The target is a HugZ family protein from Gammaproteobacteria.

Target sequence: MSEEHQPAEVLAQLKSAMNSVLLATVGENGDPHNGYTPFIFDDANLIIFVSQLSLHTRDLLANGRVSAMLISDEADSSQIFARTRVSYQCRAEPISRDDERFDAYLDRLEQRHGKMIGLLRQLPDFVLFRLVPRHGQFVMGFGKAYKLTGEKLDQFELATSA

Starting minibinder sequence: SYNPGMDAFEYVMEVIFSETATEEDVAEAVDILSKEPRDTRRAYLRLILNNGSPQAKKVITDEQKDILRN

This is the structural model for those sequences.
């Protein structure tokens, strides 16, 4: 019942199980916008490859502000009010097609998400972003809310009441 | 006219990979793309031609002369 290292294992399982990340971006008038996209992790950073036809991509180019969330499926939750989730408050950094890292990230995205990535990488409106988290929060049920700390956001500090 | 409730990328991708997209569906995707830079329009139209429904080839062929050749 009481394994002290459960939060790290639960977070790792969540990261492994989810194929898309939910994005909350900010429009020019301060309006919130929702989106989602396939992703990979590179250490603590999320790597996404998104089309400028999408509103979230235009927001990211304009201001770089994004909250990224992975959340368990409702069917896997024992209680709807307490779904297992992680949220990262990030700044988005575009990665130029001339950057030495570009092809390596696209290869990794293709390995995880399939040949569709290869088709999309030929489209000139696609932008590769590195989402650099400034902080993170992990929730795994009632009373277990953690601030993620450390250089790789892999340490768990149990949240205290205000 | 554009449907404000849909993500433009998702709509265009649906048209690219739909075997049953109608001429009207394809025309809406072409209209969405008409607002984009030339290289983007050309790349997406080529994907629709290579992967889309038979109706896509009818619509894009009628509009190709200016988009794909210029």
């Amino acid at each position: 019942m009481s394994e002290e290292h459960q939060p790290a294992e639960v977070l790792a399982q969540l990261k492994s199980a989810m194929n898309s990340v939910l994005l909350a971006t900010v429009g020019e008038n301060g309006d919130p916008h929702n989106g989602y996209t396939p992703f990979i992790f590179d250490d603590a950073n999320l790597i996404i490859f998104v089309s400028q036809l999408s509103l979230h991509t235009r927001d990211l180019l304009a201001n770089g502000r994004v909250s990224a969330m992975l959340i368990s499926d409702e069917a896997d939750s024992s209680q709807i009010f307490a779904r297992t989730r992680v949220s990262y408050q990030c700044r988005a950094e575009p990665i130029s097609r001339d950057d030495e890292r570009f092809d390596a990230y696209l290869d990794r995205l293709e390995q995880r998400h399939g040949k569709m990535i290869g088709l999309l990488r030929q489209l000139p409106d696609f932008v590769l972003f590195r989402l650099v988290p400034r902080h993170g929060q992990f929730v795994m049920g009632f009373g277990k809310a953690y601030k993620l700390t450390g250089e790789k956001l892999d340490q768990f500090e149990l949240a205290t009441s205000a | 006219s554009y449907n404000p409730g849909m993500d433009a990328f998702e709509y265009v991708m649906e048209v690219i990979f739909s075997e049953t997209a109608t001429e009207e569906d394809v025309a809406e995707a072409v209209d969405i793309l008409s607002k984009e830079p030339r290289d983007t329009r050309r790349a997406y139209l080529r994907l629709i031609l290579n992967n889309g429904s038979p109706q896509a080839k009818k619509v894009i062929t009628d509009e190709q002369k200016d988009i794909l050749r210029n």

All structures and binding changes here are computed predictions, not measurements.

Would T40V be a step backward for this binder? Its T40, in helix 3, rests against target D125.

Result: No, a predicted step forward, and this mutant becomes the current lead. V40 touches target P124 as well as D125, and binder N51 now reaches target L119. Trading a hydroxyl for a methyl probably suits the nonpolar proline ring.

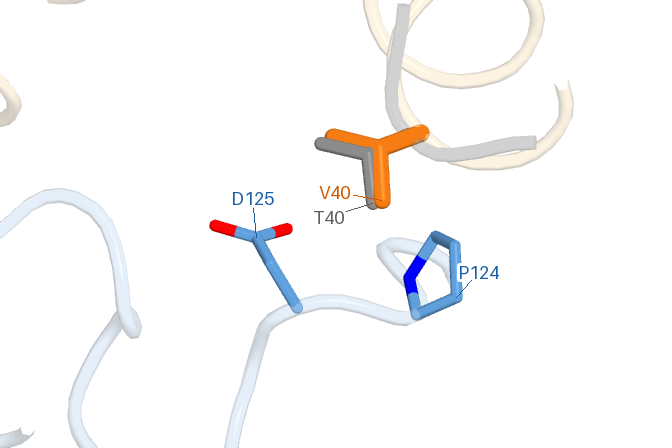
T40V beside target P124 and D125, with the old side chain gray, the new one orange and target residues blue. Throughout, dashed lines are the polar contacts of just the one model drawn; the text follows the consensus of the predictions, so the two can differ.

Does A8L damage the interface? Binder A8, in helix 1, lies against target L53.

Result: No, predicted binding holds, and the lead is unchanged. L8 touches the same leucine, so the extra bulk seems to fit without finding another partner.

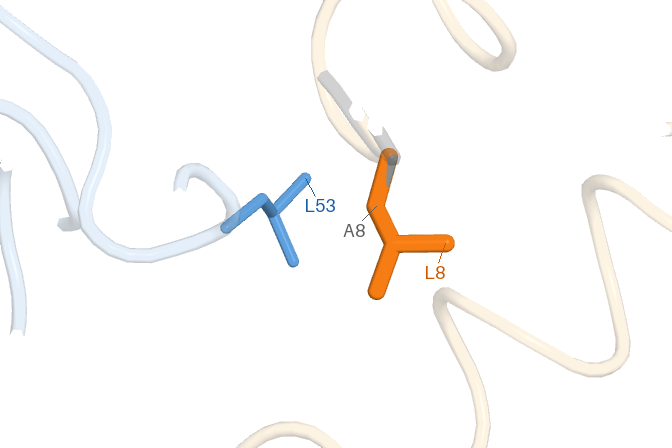
A8L beside target L53.

Would F9Q+F17Y+Y44M be a gain or a loss? In helix 1, binder F9 contacts target S51, L53, L120 and F126, and F17 contacts target M116. Binder Y44, in helix 3, lies against target L53, L123 and D125, hydrogen bonding to the last.

Result: A large predicted loss. The model cannot place this mutant reliably. Removing two aromatic rings from a largely hydrophobic patch is a plausible cause, though the three substitutions cannot be judged separately.

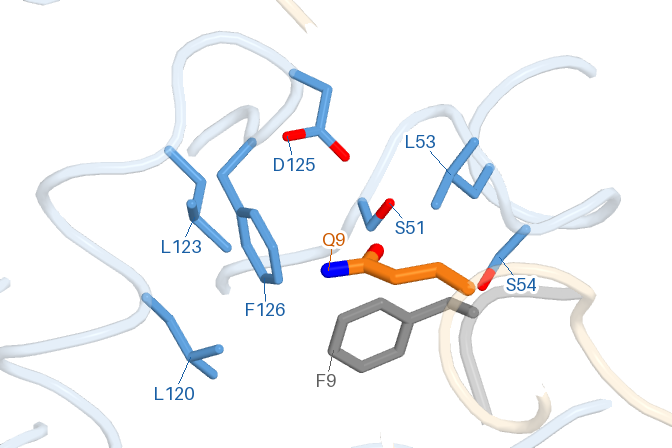
F9Q, overlaid on the lead's pose, with target S51, L53, S54, L120, L123, D125 and F126.

If E36D were built, would it beat the current lead? Binder E36, in a loop, touches target L53 and forms a salt bridge with target R58.

Result: Probably not; they are predicted to be about even, so E36 stays. The shorter aspartate only grazes L53 and loses the salt bridge, suggesting that this charge pair adds little.

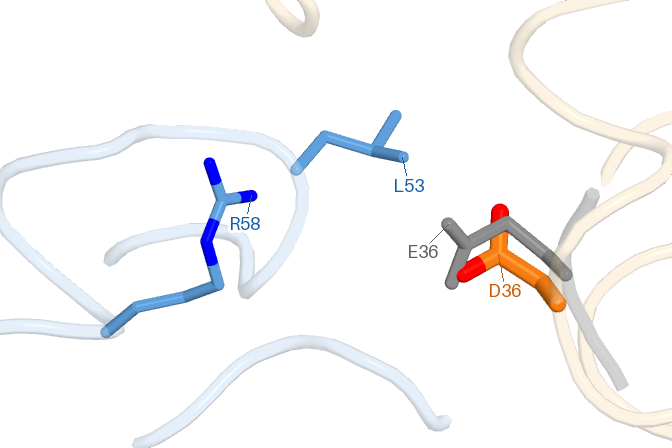
E36D with target L53 and R58.

Does N3Q+M13A+K57R strengthen binding? Binder M13, in helix 1, touches target L120, while N3 in a loop and K57 in helix 4 have no stable target contact.

Result: Yes, predicted binding strengthens, and this mutant becomes the current lead. None of the new side chains holds a steady target contact, but binder F17 regains a contact with target L119 that the starting design had. The small alanine may let helix 1 settle differently, although no single substitution can be credited.

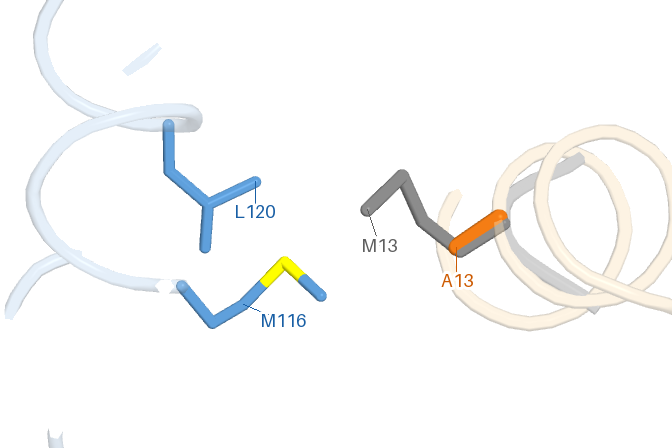
M13A with target M116 and L120.

Does A8F+E36D+V40E give the target a stronger partner than the current lead? Binder A8 and E36 touch target L53, E36 pairs with target R58, and V40 sits against target P124 and D125.

Result: No, a far weaker one in the prediction, with no dependable binding arrangement. E36D alone made little difference earlier, so suspicion falls on the other two. E40 would put a negative charge beside D125, and F8 may be too bulky.

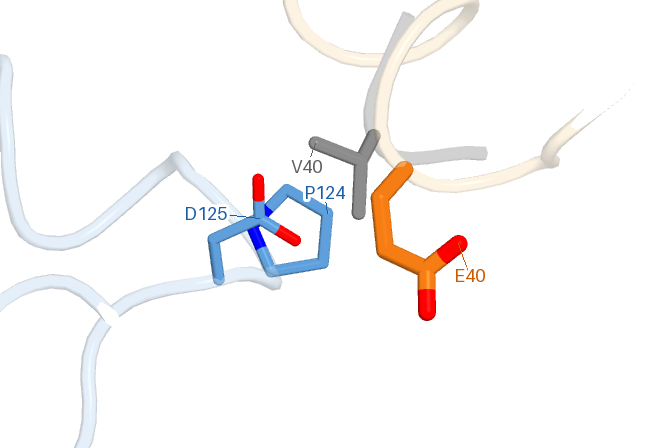
V40E beside target P124 and D125.

Would D7L+L33I+Y44V be a step backward? Binder D7, in a loop, hydrogen bonds to target S54, and L33, in helix 2, brushes target L53. Binder Y44 spans target L53, L123 and D125.

Result: Yes, predicted binding worsens sharply, and the mutant's position on the target is uncertain. Neither L7 nor V44 can make a side-chain hydrogen bond, and valine lacks tyrosine's reach. Any of the three changes could contribute.

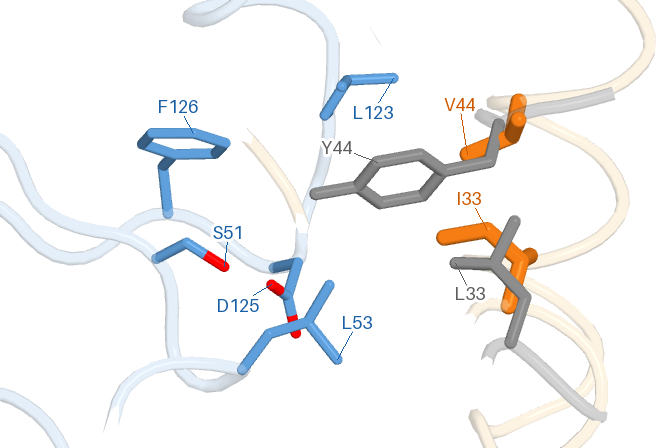
Y44V and L33I with target S51, L53, L123, D125 and F126.

Does L47A damage the interface? Binder L47, in helix 3, nestles against target L119 and L123.

Result: Yes, predicted binding suffers badly. A47 hardly reaches either leucine. Contacts shift elsewhere: target L120 touches binder F17 instead of F9, and binder A8 gains a backbone-to-backbone hydrogen bond with target L53. These apparently cannot replace the snug hydrophobic fit of leucine against leucines.

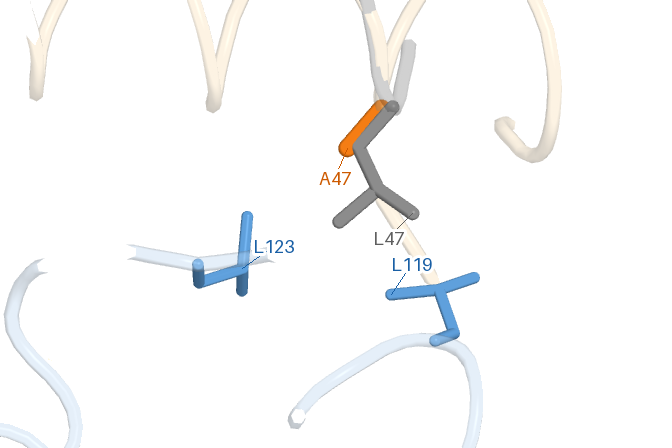
L47A with target L119 and L123.

Would A8Q+I32M+L47K be a gain or a loss? Binder A8 touches target L53, I32 in helix 2 only skims it, and L47 meets target L119 and L123.

Result: A large predicted loss. Q8 still touches L53, while M32 has no lasting contact. K47 keeps L123 and hydrogen bonds to target Q122, but both it and binder N51 lose L119. Lysine's charged tip probably seeks polar company at the expense of hydrophobic packing, though its effect is not isolated here.

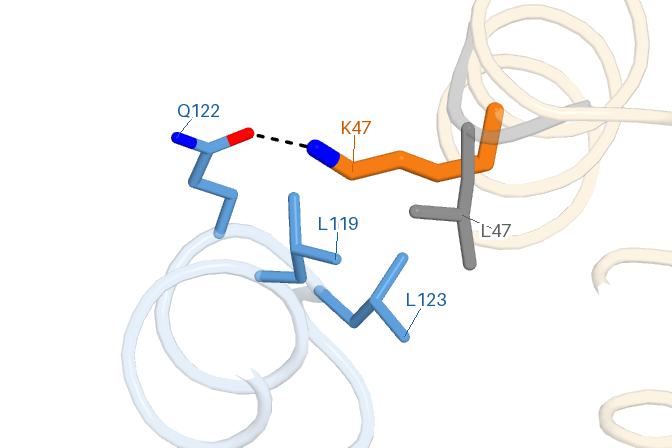
L47K with target L119, Q122 and L123.

If F9D were built, would it beat the current lead? The ring of binder F9 sits among target S51, L53, L120 and F126.

Result: Probably not; it is predicted to fall far short. D9 keeps S51 and L53 and hydrogen bonds to target S54, but loses L120 and F126. Binder D7 lets go of S54, and binder Y44 of L53. A small, charged side chain seems a poor replacement for a ring in this mostly nonpolar pocket.

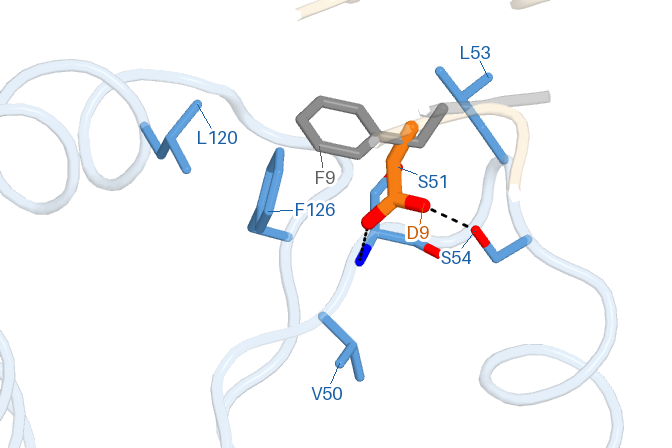
F9D with target V50, S51, L53, S54, L120 and F126.

Does D7S+Y44V+L47H strengthen binding? Binder D7 hydrogen bonds to target S54, Y44 covers target L53, L123 and D125, and L47 contacts target L119 and L123.

Result: No, predicted binding gets much weaker, and no trustworthy placement emerges. Shrinking position 44 while making 47 more polar likely undermines the grip of helix 3 around L123, though D7S may also matter.

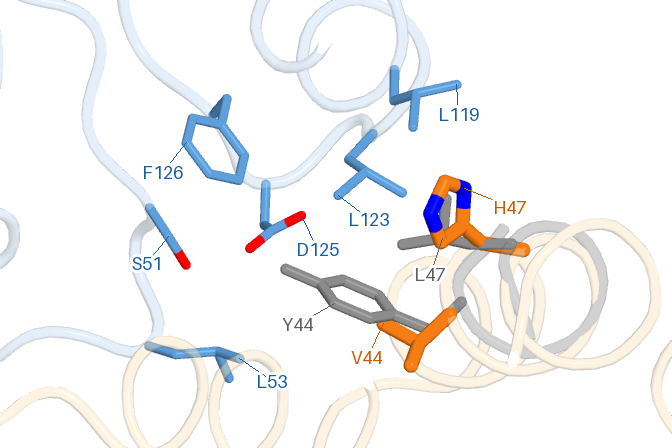
Y44V and L47H, overlaid on the lead's pose, with target S51, L53, L119, L123, D125 and F126.

Does A8T+L47Y+N51I give the target a stronger partner than the current lead? Binder A8 touches target L53, L47 touches target L119 and L123, and N51, also in helix 3, touches L119.

Result: No, a much weaker one is predicted. All three positions keep their partners, and Y47 adds a hydrogen bond to the backbone of L119. However, binder D7 packs less against target S54, and binder F17 loses L119. The larger tyrosine may push the surfaces out of register, but the cause cannot be pinned on one substitution.

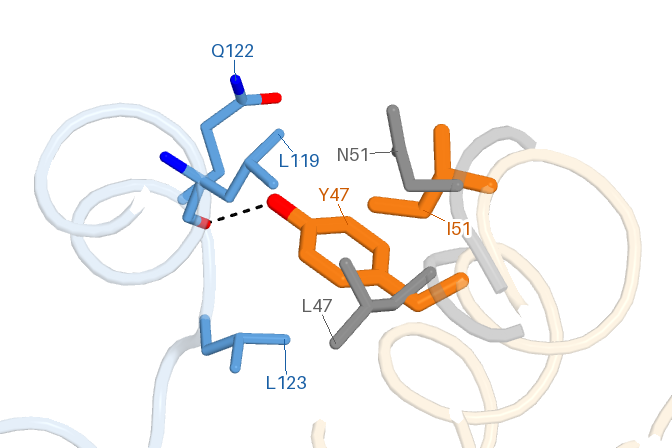
L47Y and N51I with target L119, Q122 and L123.

Would F17L be a step backward? Binder F17 lies against M116 and L119 on a target helix.

Result: Yes, predicted binding worsens. L17 loses L119 and only grazes M116. Leucine is hydrophobic too, so the likely shortfall is the breadth and reach of the ring.

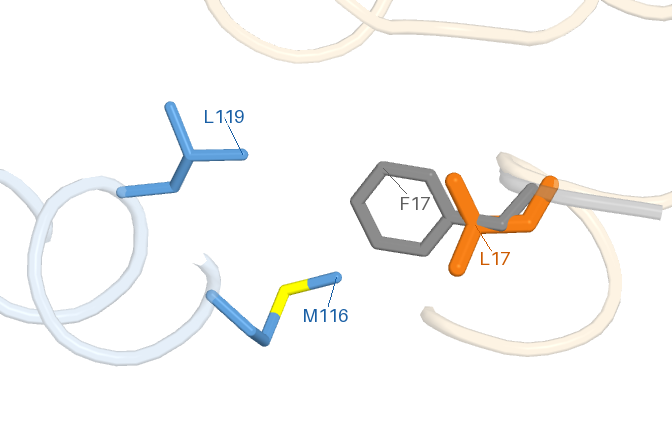
F17L with target M116 and L119.

Does E10D damage the interface? Binder E10, in helix 1, rests against Y36 on a target strand.

Result: Yes, predicted binding suffers. D10 makes no steady target contact. The charge is the same, so being one carbon shorter probably leaves it unable to reach the tyrosine.

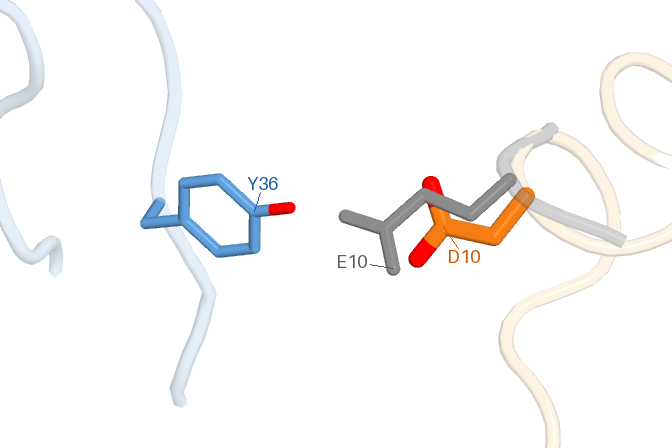
E10D with target Y36.

Would E14R+E36Q+D39S be a gain or a loss? Binder E14, in helix 1, has no stable target contact. Binder E36 touches target L53 and pairs with target R58, while D39, in helix 3, brushes target P124.

Result: A predicted loss. Q36 keeps L53 but gives up the salt bridge, and contacts at 14 and 39 are unchanged. E36D lost that bridge at little cost, so the contacts do not explain the drop. Removing three negative charges and adding a positive one may play a part.

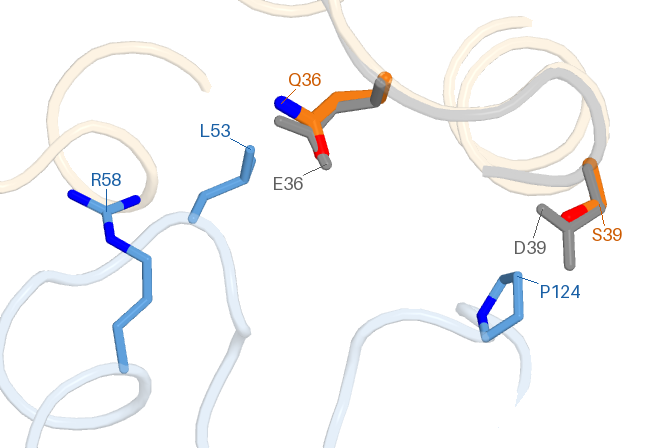
E36Q and D39S with target L53, R58 and P124.

If Y44L were built, would it beat the current lead? Binder Y44 lies against target L53 and L123 and hydrogen bonds to target D125.

Result: Probably not; it is predicted to fall far short, with no reliable fit to the target. This single substitution shows that hydrophobicity alone is insufficient here, consistent with the mutants carrying methionine or valine. The ring, its hydroxyl or both probably matter.

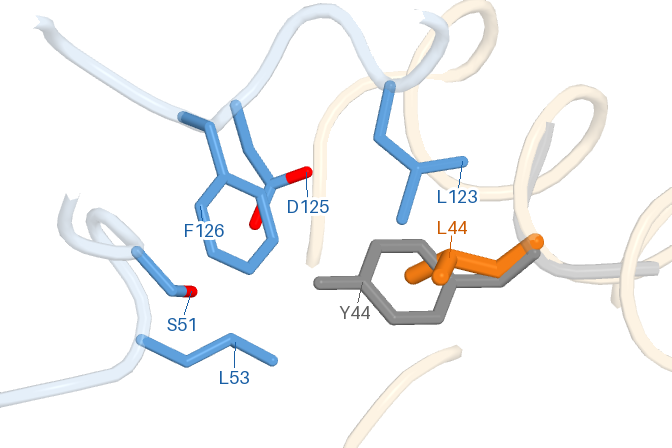
Y44L with target S51, L53, L123, D125 and F126.

The best design overall carries T40V and N3Q+M13A+K57R. It is predicted to bind far better than the starting design, with a confidently modelled interface.

Final sequence: SYQPGMDAFEYVAEVIFSETATEEDVAEAVDILSKEPRDVRRAYLRLILNNGSPQARKVITDEQKDILRN

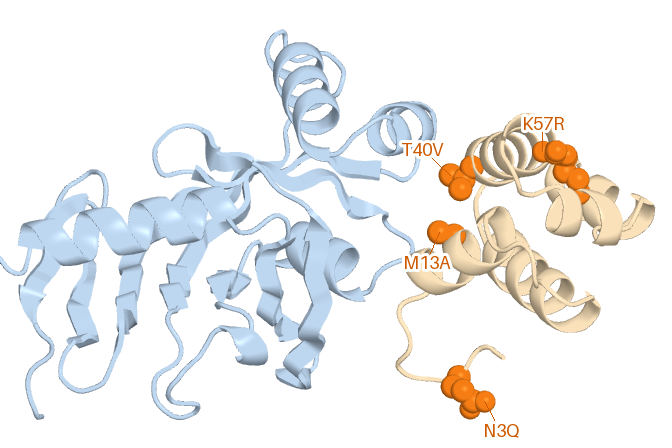
The final complex, with the target pale blue, the binder pale orange and side chains that differ from the start as orange spheres.

What does this target want from a binder? The predictions favor a closely fitted hydrophobic core built on binder positions 9, 44 and 47. Phenylalanine at 9 fills the pocket by target L53, L120 and F126. Tyrosine at 44 covers target L53 and L123 while hydrogen bonding to D125, and leucine at 47 fits against target L119 and L123.

Around that core, they favor phenylalanine at 17 for target M116 and L119, valine at 40 for target P124, and glutamate at 10, long enough to reach target Y36. Binder D7 supplies a hydrogen bond to target S54, though it was never changed alone. There is some latitude at 8, which accepts leucine, and at 36, which accepts aspartate.

The predictions argue against shrinking the core side chains, making them polar or charged, or replacing the aromatic rings with aliphatic groups. More tentatively, avoid a bulky ring at 47 and a negative charge at 40, next to target D125. In these mutants, a new hydrogen bond never makes up for lost hydrophobic packing.